Client: The target is a DUF4911 domain-containing protein from Bacillota: MNLFISSKEYDYHTLVKVAEMAGLAGVVGFHQAGDDYLVTFPDSDKTEALIADYKGRLKDLENNIWSH

The starting nanobody is: QVQLVESGGGVVQPGRSLRLSCAASGSTSSIALMGWYRQAPGKQRELVASIFVGEGITNYADSVKGRFTISRDNSKNTMYLQMNSLKPEDTAVYYCYALGRSSSPSPIREAVDYWGQGTQVTVSS

Co-folded model of the target and the binder:
Amino acid sequence: MNLFISSKEYDYHTLVKVAEMAGLAGVVGFHQAGDDYLVTFPDSDKTEALIADYKGRLKDLENNIWSH
Amino acid sequence: QVQLVESGGGVVQPGRSLRLSCAASGSTSSIALMGWYRQAPGKQRELVASIFVGEGITNYADSVKGRFTISRDNSKNTMYLQMNSLKPEDTAVYYCYALGRSSSPSPIREAVDYWGQGTQVTVSS
């Protein structure tokens, strides 16, 4: 299952580092497709939850860690 | 500009505990994500533990699960690593890491890596 993320929203380093620090290193793959990055998730009944969690972690980067 | 300063490393016998601290200073509101990495001699640097924005969102390397605990004190801009039941295999330089993001949205919010100088942990009889 693929997640498309605009390269105008997040840089590649951010995508890889968040995945690594969320324990997804070796679970997800990264590719560039034009102006998008593809994050490839395994085919699994848990993948929708993994995608939602990863997207949430990216969104949370808009906040600083010391708030709450 | 963020500075990270680790402390709490040392030499301990197997089975003992240490607590590492990482004090952040400077533009700390730009920090979105923090963690601890370690590098043993002749090995690649590896993630040990991470802590995200939000309560209780943490991750651990399999080799330290159940023994190490990452936490933070928001009032002190300080992150901690409690290391229990230390093993010789935990011997490494431990680095504090922070991922910051610029406040400017143009062209995008760029990631900035911040690293501490490292603190040595040696577990030896």
């Amino acid at each position: 299952m693929n997640l498309f993320i605009s390269s105008k929203e997040y840089d590649y380093h951010t995508l890889v580092k968040v995945a690594e620090m969320a324990g997804l290193a070796g679970v997800v793959g990264f590719h560039q497709a034009g102006d998008d990055y593809l994050v490839t998730f395994p085919d699994s009944d848990k993948t929708e939850a993994l995608i939602a969690d990863y997207k949430g972690r990216l969104k949370d980067l808009e906040n600083n860690i010391w708030s709450h | 500009q963020v500075q990270l300063v680790e402390s709490g490393g040392g030499v301990v016998q197997p089975g003992r505990s240490l607590r590492l601290s990482c004090a952040a200073s400077g533009s700390t509101s730009s920090i979105a994500l923090m963690g601890w990495y370690r590098q043993a001699p002749g090995k690649q640097r590896e993630l040990v533990a991470s802590i995200f924005v939000g309560e209780g969102i943490t991750n651990y390397a399999d080799s330290v699960k159940g023994r190490f605990t990452i936490s933070r004190d928001n009032s002190k801009n300080t992150m901690y690593l409690q290391m229990n039941s230390l093993k010789p295999e935990d011997t490494a330089v431990y680095y504090c890491y922070a991922l910051g993001r610029s406040s400017s949205p143009s062209p995008i919010r760029e990631a900035v890596d911040y690293w501490g100088q490292g603190t040595q942990v040696t577990v030896s009889s």

Where do they meet?

Consultant: At a mostly helical site that includes target residues K17, M21 and L61, with target loops around Y10 and W66. Numbering is sequential along each chain, not by an antibody scheme. The complexes are computer models, so structures and binding outcomes alike are predicted rather than measured.

Client: What does S50→E/F52→L, in the nanobody's CDR2, do?

Consultant: It is predicted to be severely damaging. Originally, S50 hydrogen-bonds to the backbone of target M21, and F52 lies against target V18, M21, A22 and R57. The variant has no reliable pose, so neither replacement can be singled out. The start remains our reference, the best design so far.

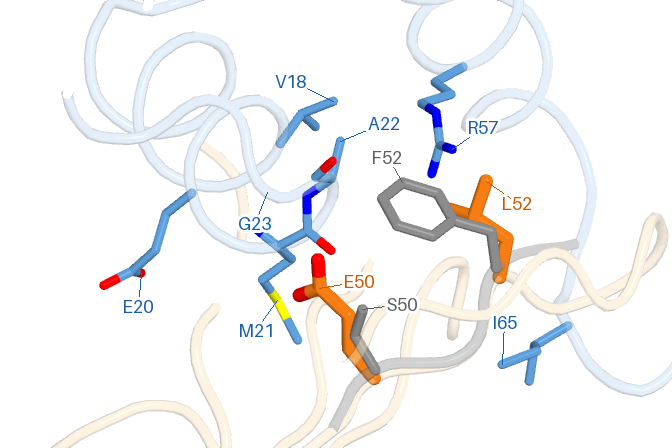
S50→E/F52→L overlaid on the reference pose near target M21 and A22, with old side chains gray, new ones orange and target residues blue. The close-ups each come from a single predicted structure, whose polar contacts are dashed; only those that persist from model to model count as bonds in the text.

Client: And N59→Q/R109→Y, in CDR2 and CDR3?

Consultant: This pair is expected to reduce affinity sharply. In the reference, N59 touches target A22, while R109 has no stable partner. A longer amide at 59 may fit poorly, but the variant's placement is too uncertain to tell.

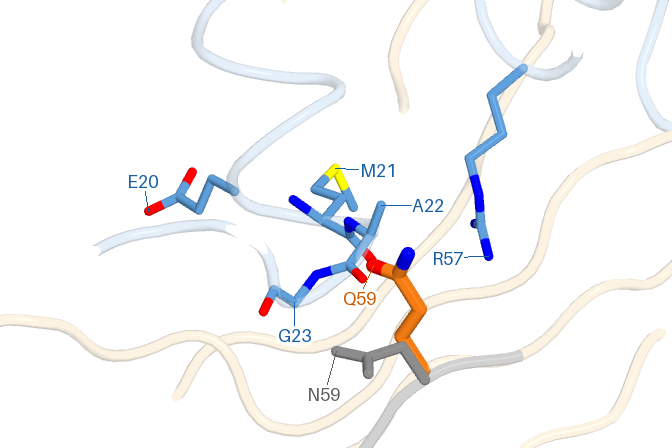
N59→Q overlaid on the reference pose near target M21, A22 and G23.

Client: What about M34→W in CDR1 with V53→Q in CDR2?

Consultant: Together they are predicted to diminish binding greatly. M34 normally rests on target I65 and W66, and V53 on target N63 and I65. No dependable complex emerges, perhaps because tryptophan crowds that loop.

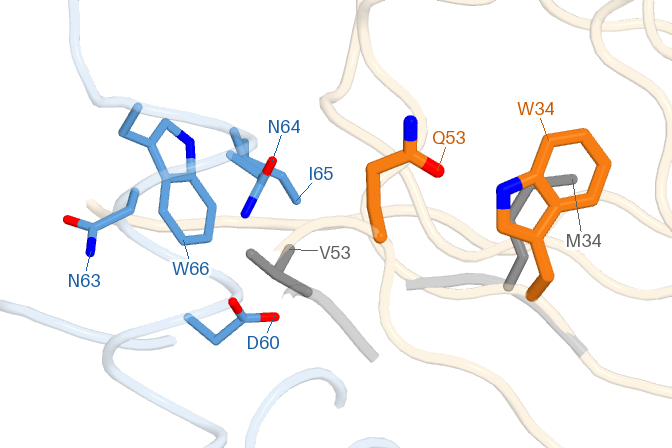
M34→W/V53→Q beside target N63, I65 and W66.

Client: How does S29→D/F52→S fare?

Consultant: It is predicted to be highly damaging. The replacements alter CDR1's contact with target N64 and remove the ring beside target M21. Without a credible pose, the cause stays open.

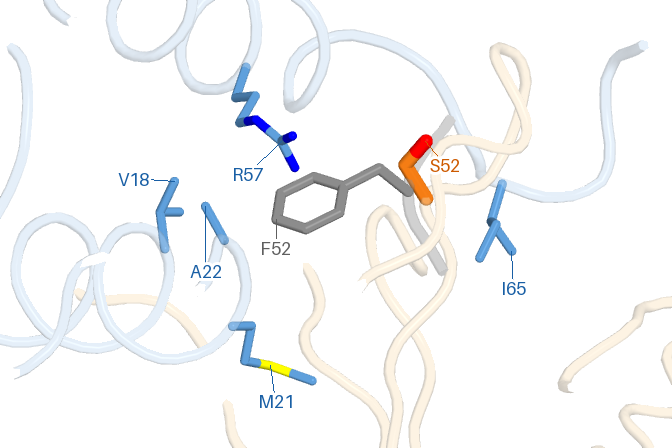
F52→S overlaid on the reference pose near target V18, M21 and R57.

Client: Suppose we take S29→D/L33→R/R101→M, across CDR1 and CDR3?

Consultant: That is expected to reduce affinity. D29 makes a backbone hydrogen bond to target N64. L33 lay on target V18 and M21; arginine keeps M21 but leaves V18 for R57 and L61. M101 retains target L61 and loses Y10. A charge at 33 may suit this nonpolar patch poorly, though its effect is not isolated.

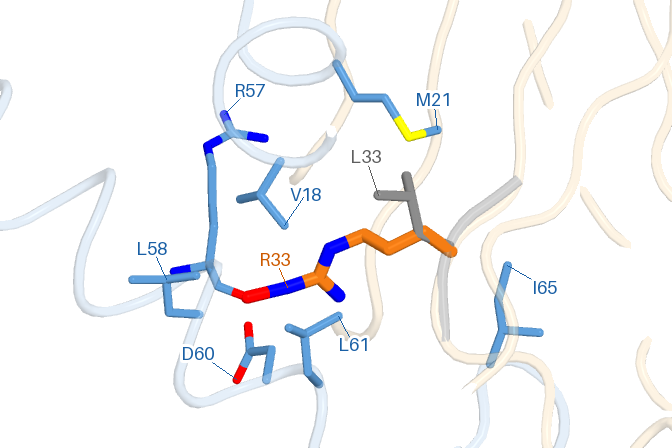
L33→R among target V18, M21, R57 and L61.

Client: What happens with I31→T/M34→E/N59→V?

Consultant: Binding is predicted to diminish. The pose shifts: CDR1 position 31 loses its packing and backbone hydrogen bond with target I65, and E34 gives up target I65 and W66, only grazing M21. V59 still meets target A22. Polar side chains at 31 and 34 probably match the hydrophobic loop less well.

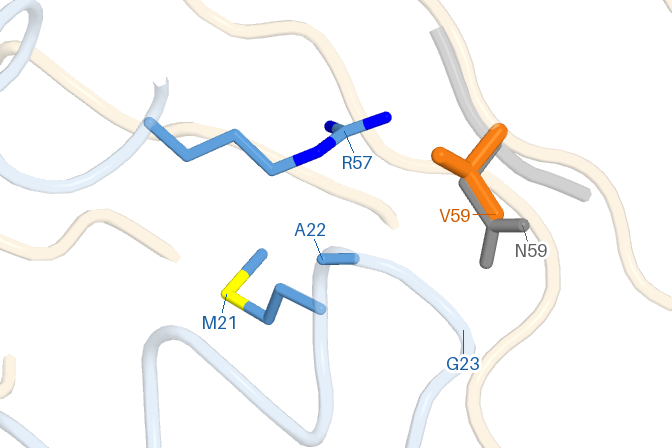
N59→V near target M21 and A22.

Client: And V53→N/Y97→D, in CDR2 and CDR3?

Consultant: This variant is expected to enhance affinity, and it becomes the reference. Where valine offered only packing, N53 hydrogen-bonds to the target backbone at N64 and S67. D97 trades tyrosine's contacts with target K17 and M21 for a salt bridge to K17. Either polar pairing could account for the gain.

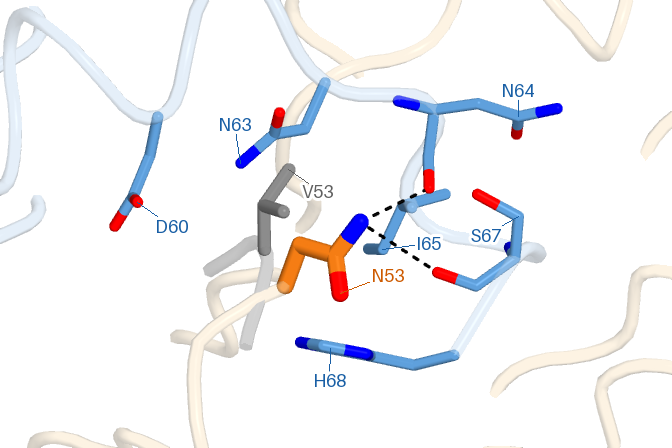
V53→N beside target N63, N64 and S67.

Client: From there, what does S50→Y/G54→S do in CDR2?

Consultant: It is predicted to be very damaging. In the reference, S50 bonds to the backbone of target M21 and G54 just brushes target D60. Larger side chains may lack room, but there is no trustworthy pose to check.

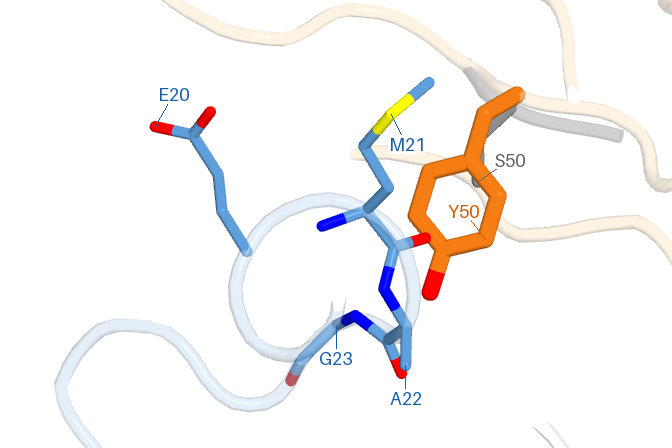
S50→Y overlaid on the reference pose near target E20, M21 and A22.

Client: How about T28→D/I31→L/L33→I, all in CDR1?

Consultant: The trio is predicted to diminish binding. Position 28 loses its backbone hydrogen bond to target W66. L31 touches W66 but surrenders its bond and packing with target I65, while I33 keeps target M21 and adds L61. Framework N74 also loses its bond to W66, suggesting a looser hold on that loop.

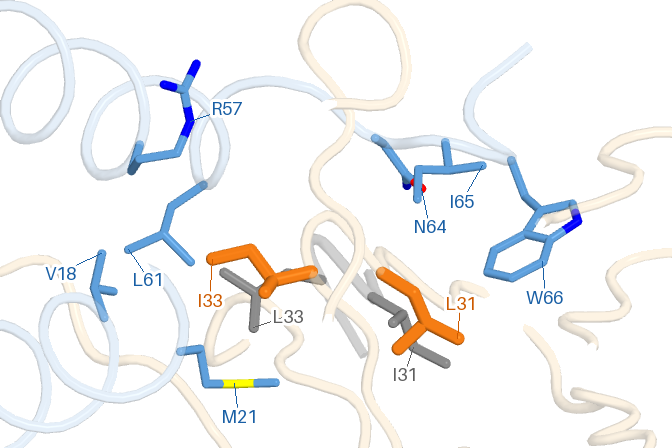
I31→L/L33→I near target M21, L61, I65 and W66.

Client: What comes of A32→V/G54→E, in CDR1 and CDR2?

Consultant: It is predicted to be tolerated, with little net change, so the reference stays. Valine contacts target L61, as alanine did. E54 gains a backbone hydrogen bond to target D60 but brings two negative charges together, and those effects may cancel.

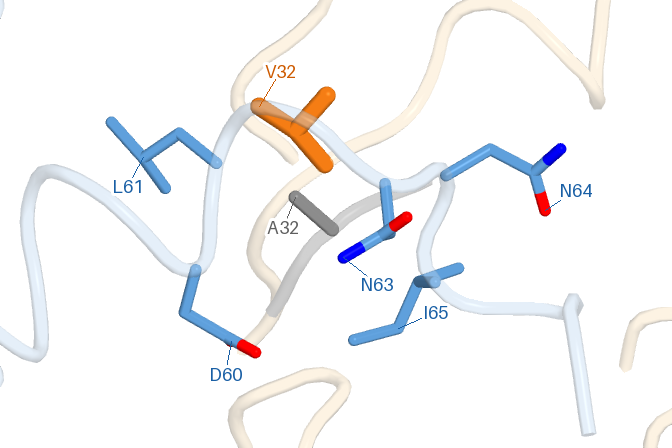
A32→V beside target D60 and L61.

Client: And N59→V/L99→E?

Consultant: A large reduction in affinity is expected. In the reference, N59 bonds to the backbone of target M21, which valine's side chain cannot do, and L99 in CDR3 leans on target K17. Glutamate near lysine sounds attractive, but leucine may suit its hydrocarbon stem better. With no convincing pose, this is conjecture.

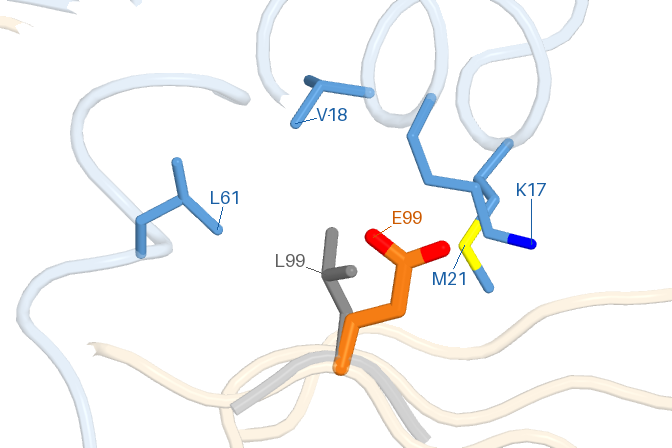
L99→E overlaid on the reference pose near target K17, V18 and M21.

Client: What about A32→V/D97→Y/I108→R?

Consultant: This combination is predicted to boost binding and is carried forward as the reference. V32 stays on target L61. Y97 gives up the salt bridge and again packs against target K17 and M21. In CDR3, R108 keeps target K8 and D11, loses Y10 and bonds to the backbone of S7. Credit cannot be divided, but the salt bridge looks dispensable.

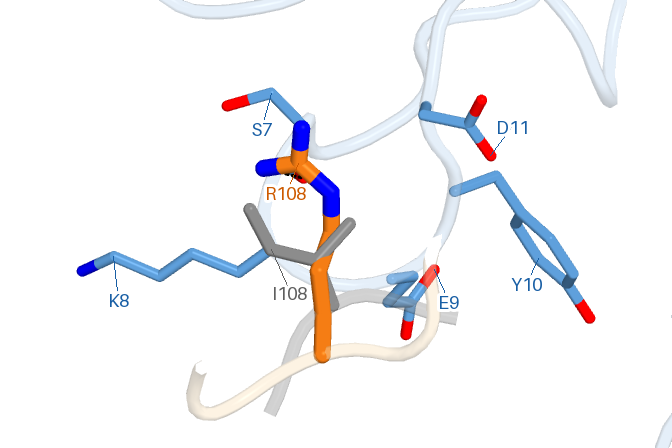
I108→R beside target S7, K8 and D11.

Client: How does F52→D/Y97→A compare?

Consultant: It is expected to reduce affinity drastically. Both rings touched target M21, and the variant finds no reliable placement. Lost packing at 97, or a new negative charge near target D60, could be responsible.

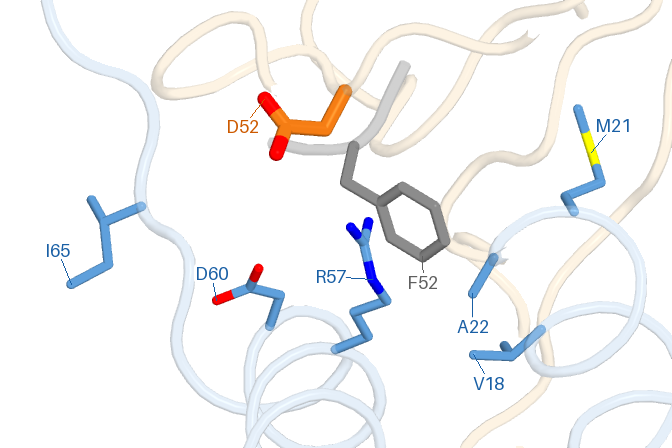
F52→D near target M21, R57 and D60.

Client: And F52→G/P107→G, in CDR2 and CDR3?

Consultant: That is predicted to be advantageous, giving a new reference. G52 sheds the ring's contacts with target V18, M21 and R57 and only skims D60 and I65. Position 107 has no lasting contact before or after. However, binder N53 gains contact with target N63 and a bond to the backbone of I65, and binder I57 reaches target D60. Glycine may let CDR2 settle closer, although CDR3 flexibility could also contribute.

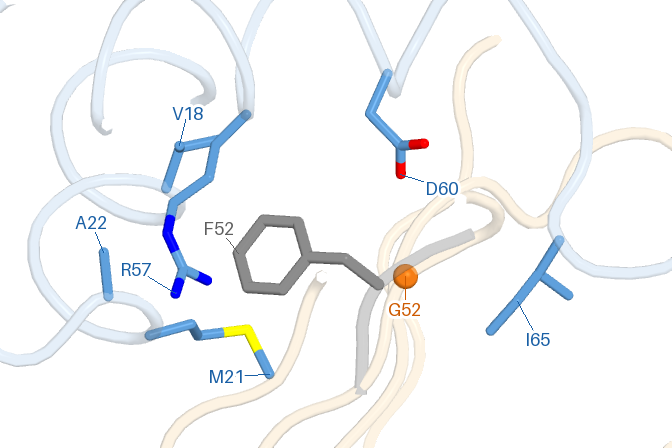
F52→G near target M21, D60 and I65.

Client: What does I31→R/N59→E/R101→K do, with a replacement in each CDR?

Consultant: Binding is predicted to diminish steeply. In the reference, I31, N59 and R101 hydrogen-bond to the target backbone at I65, M21 and E9 respectively, and R101 also lies against target Y10 and L61. Several anchors may be disturbed at once, but the pose is too uncertain to say which matters.

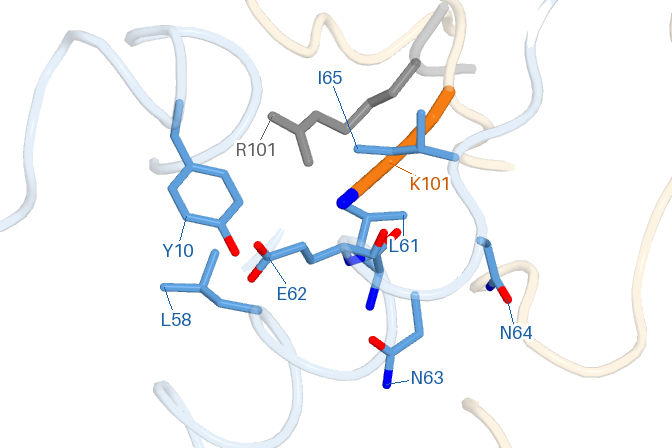
R101→K near target Y10, L61 and E62.

Client: And Y97→F/A111→Y, within CDR3?

Consultant: The pair is predicted to be damaging. F97 preserves the contacts with target K17 and M21. Position 111 moves from target H13 to Y10, T14 and L61, while binder R101 loses target E9 and Y10. The new ring may displace that arginine, though the missing hydroxyl at 97 could also matter.

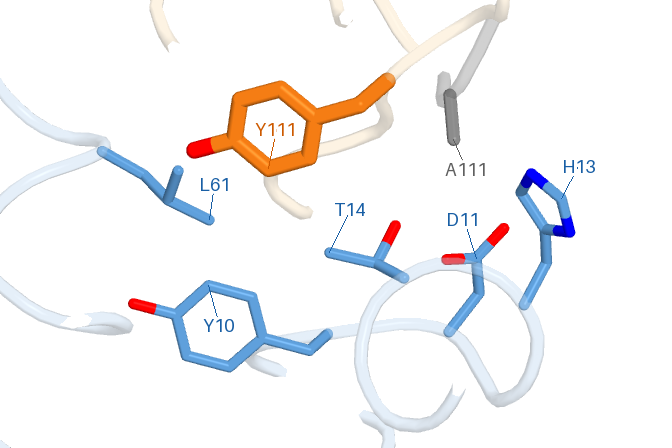
A111→Y among target Y10, H13, T14 and L61.

Client: Which design comes out best overall?

Consultant: The one carrying A32→V/F52→G/V53→N/P107→G/I108→R, a set expected to enhance affinity greatly over the start: QVQLVESGGGVVQPGRSLRLSCAASGSTSSIVLMGWYRQAPGKQRELVASIGNGEGITNYADSVKGRFTISRDNSKNTMYLQMNSLKPEDTAVYYCYALGRSSSPSGRREAVDYWGQGTQVTVSS

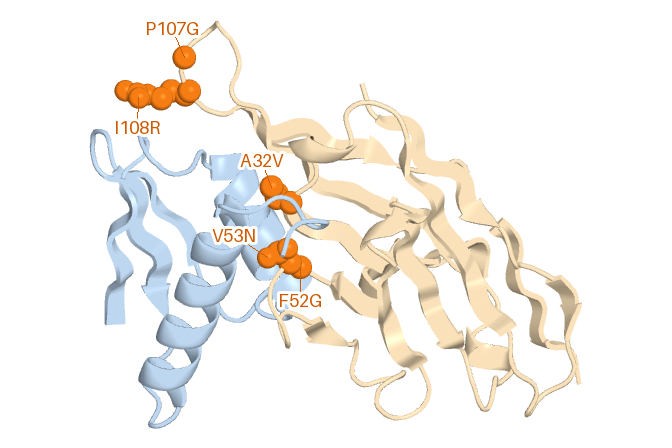
The final complex, with the target pale blue, the binder pale orange and side chains that differ from the start as orange spheres.

Client: So what does this target want from a binder?

Consultant: The predictions favor hydrophobic cover over two patches. Binder I31 and M34 meet the target's I65 and W66 loop, supported by framework R72, N74 and N77. Binder L33, L47, Y97 and L99 cover the helix bearing target K17, V18 and M21. Around these, the models favor hydrogen bonds to the target backbone from compact polar S50, N53 and N59, and from the longer R101. A small nonpolar residue at binder position 32 suits target L61. Position 52 needs no ring, at least with glycine there and at 107.

They disfavor variants that put charges at binder positions 31, 33, 34 or 99, or bulky side chains at 34, 50 or 111. Since every replacement comes with others, these are patterns across variants rather than proven effects of single residues.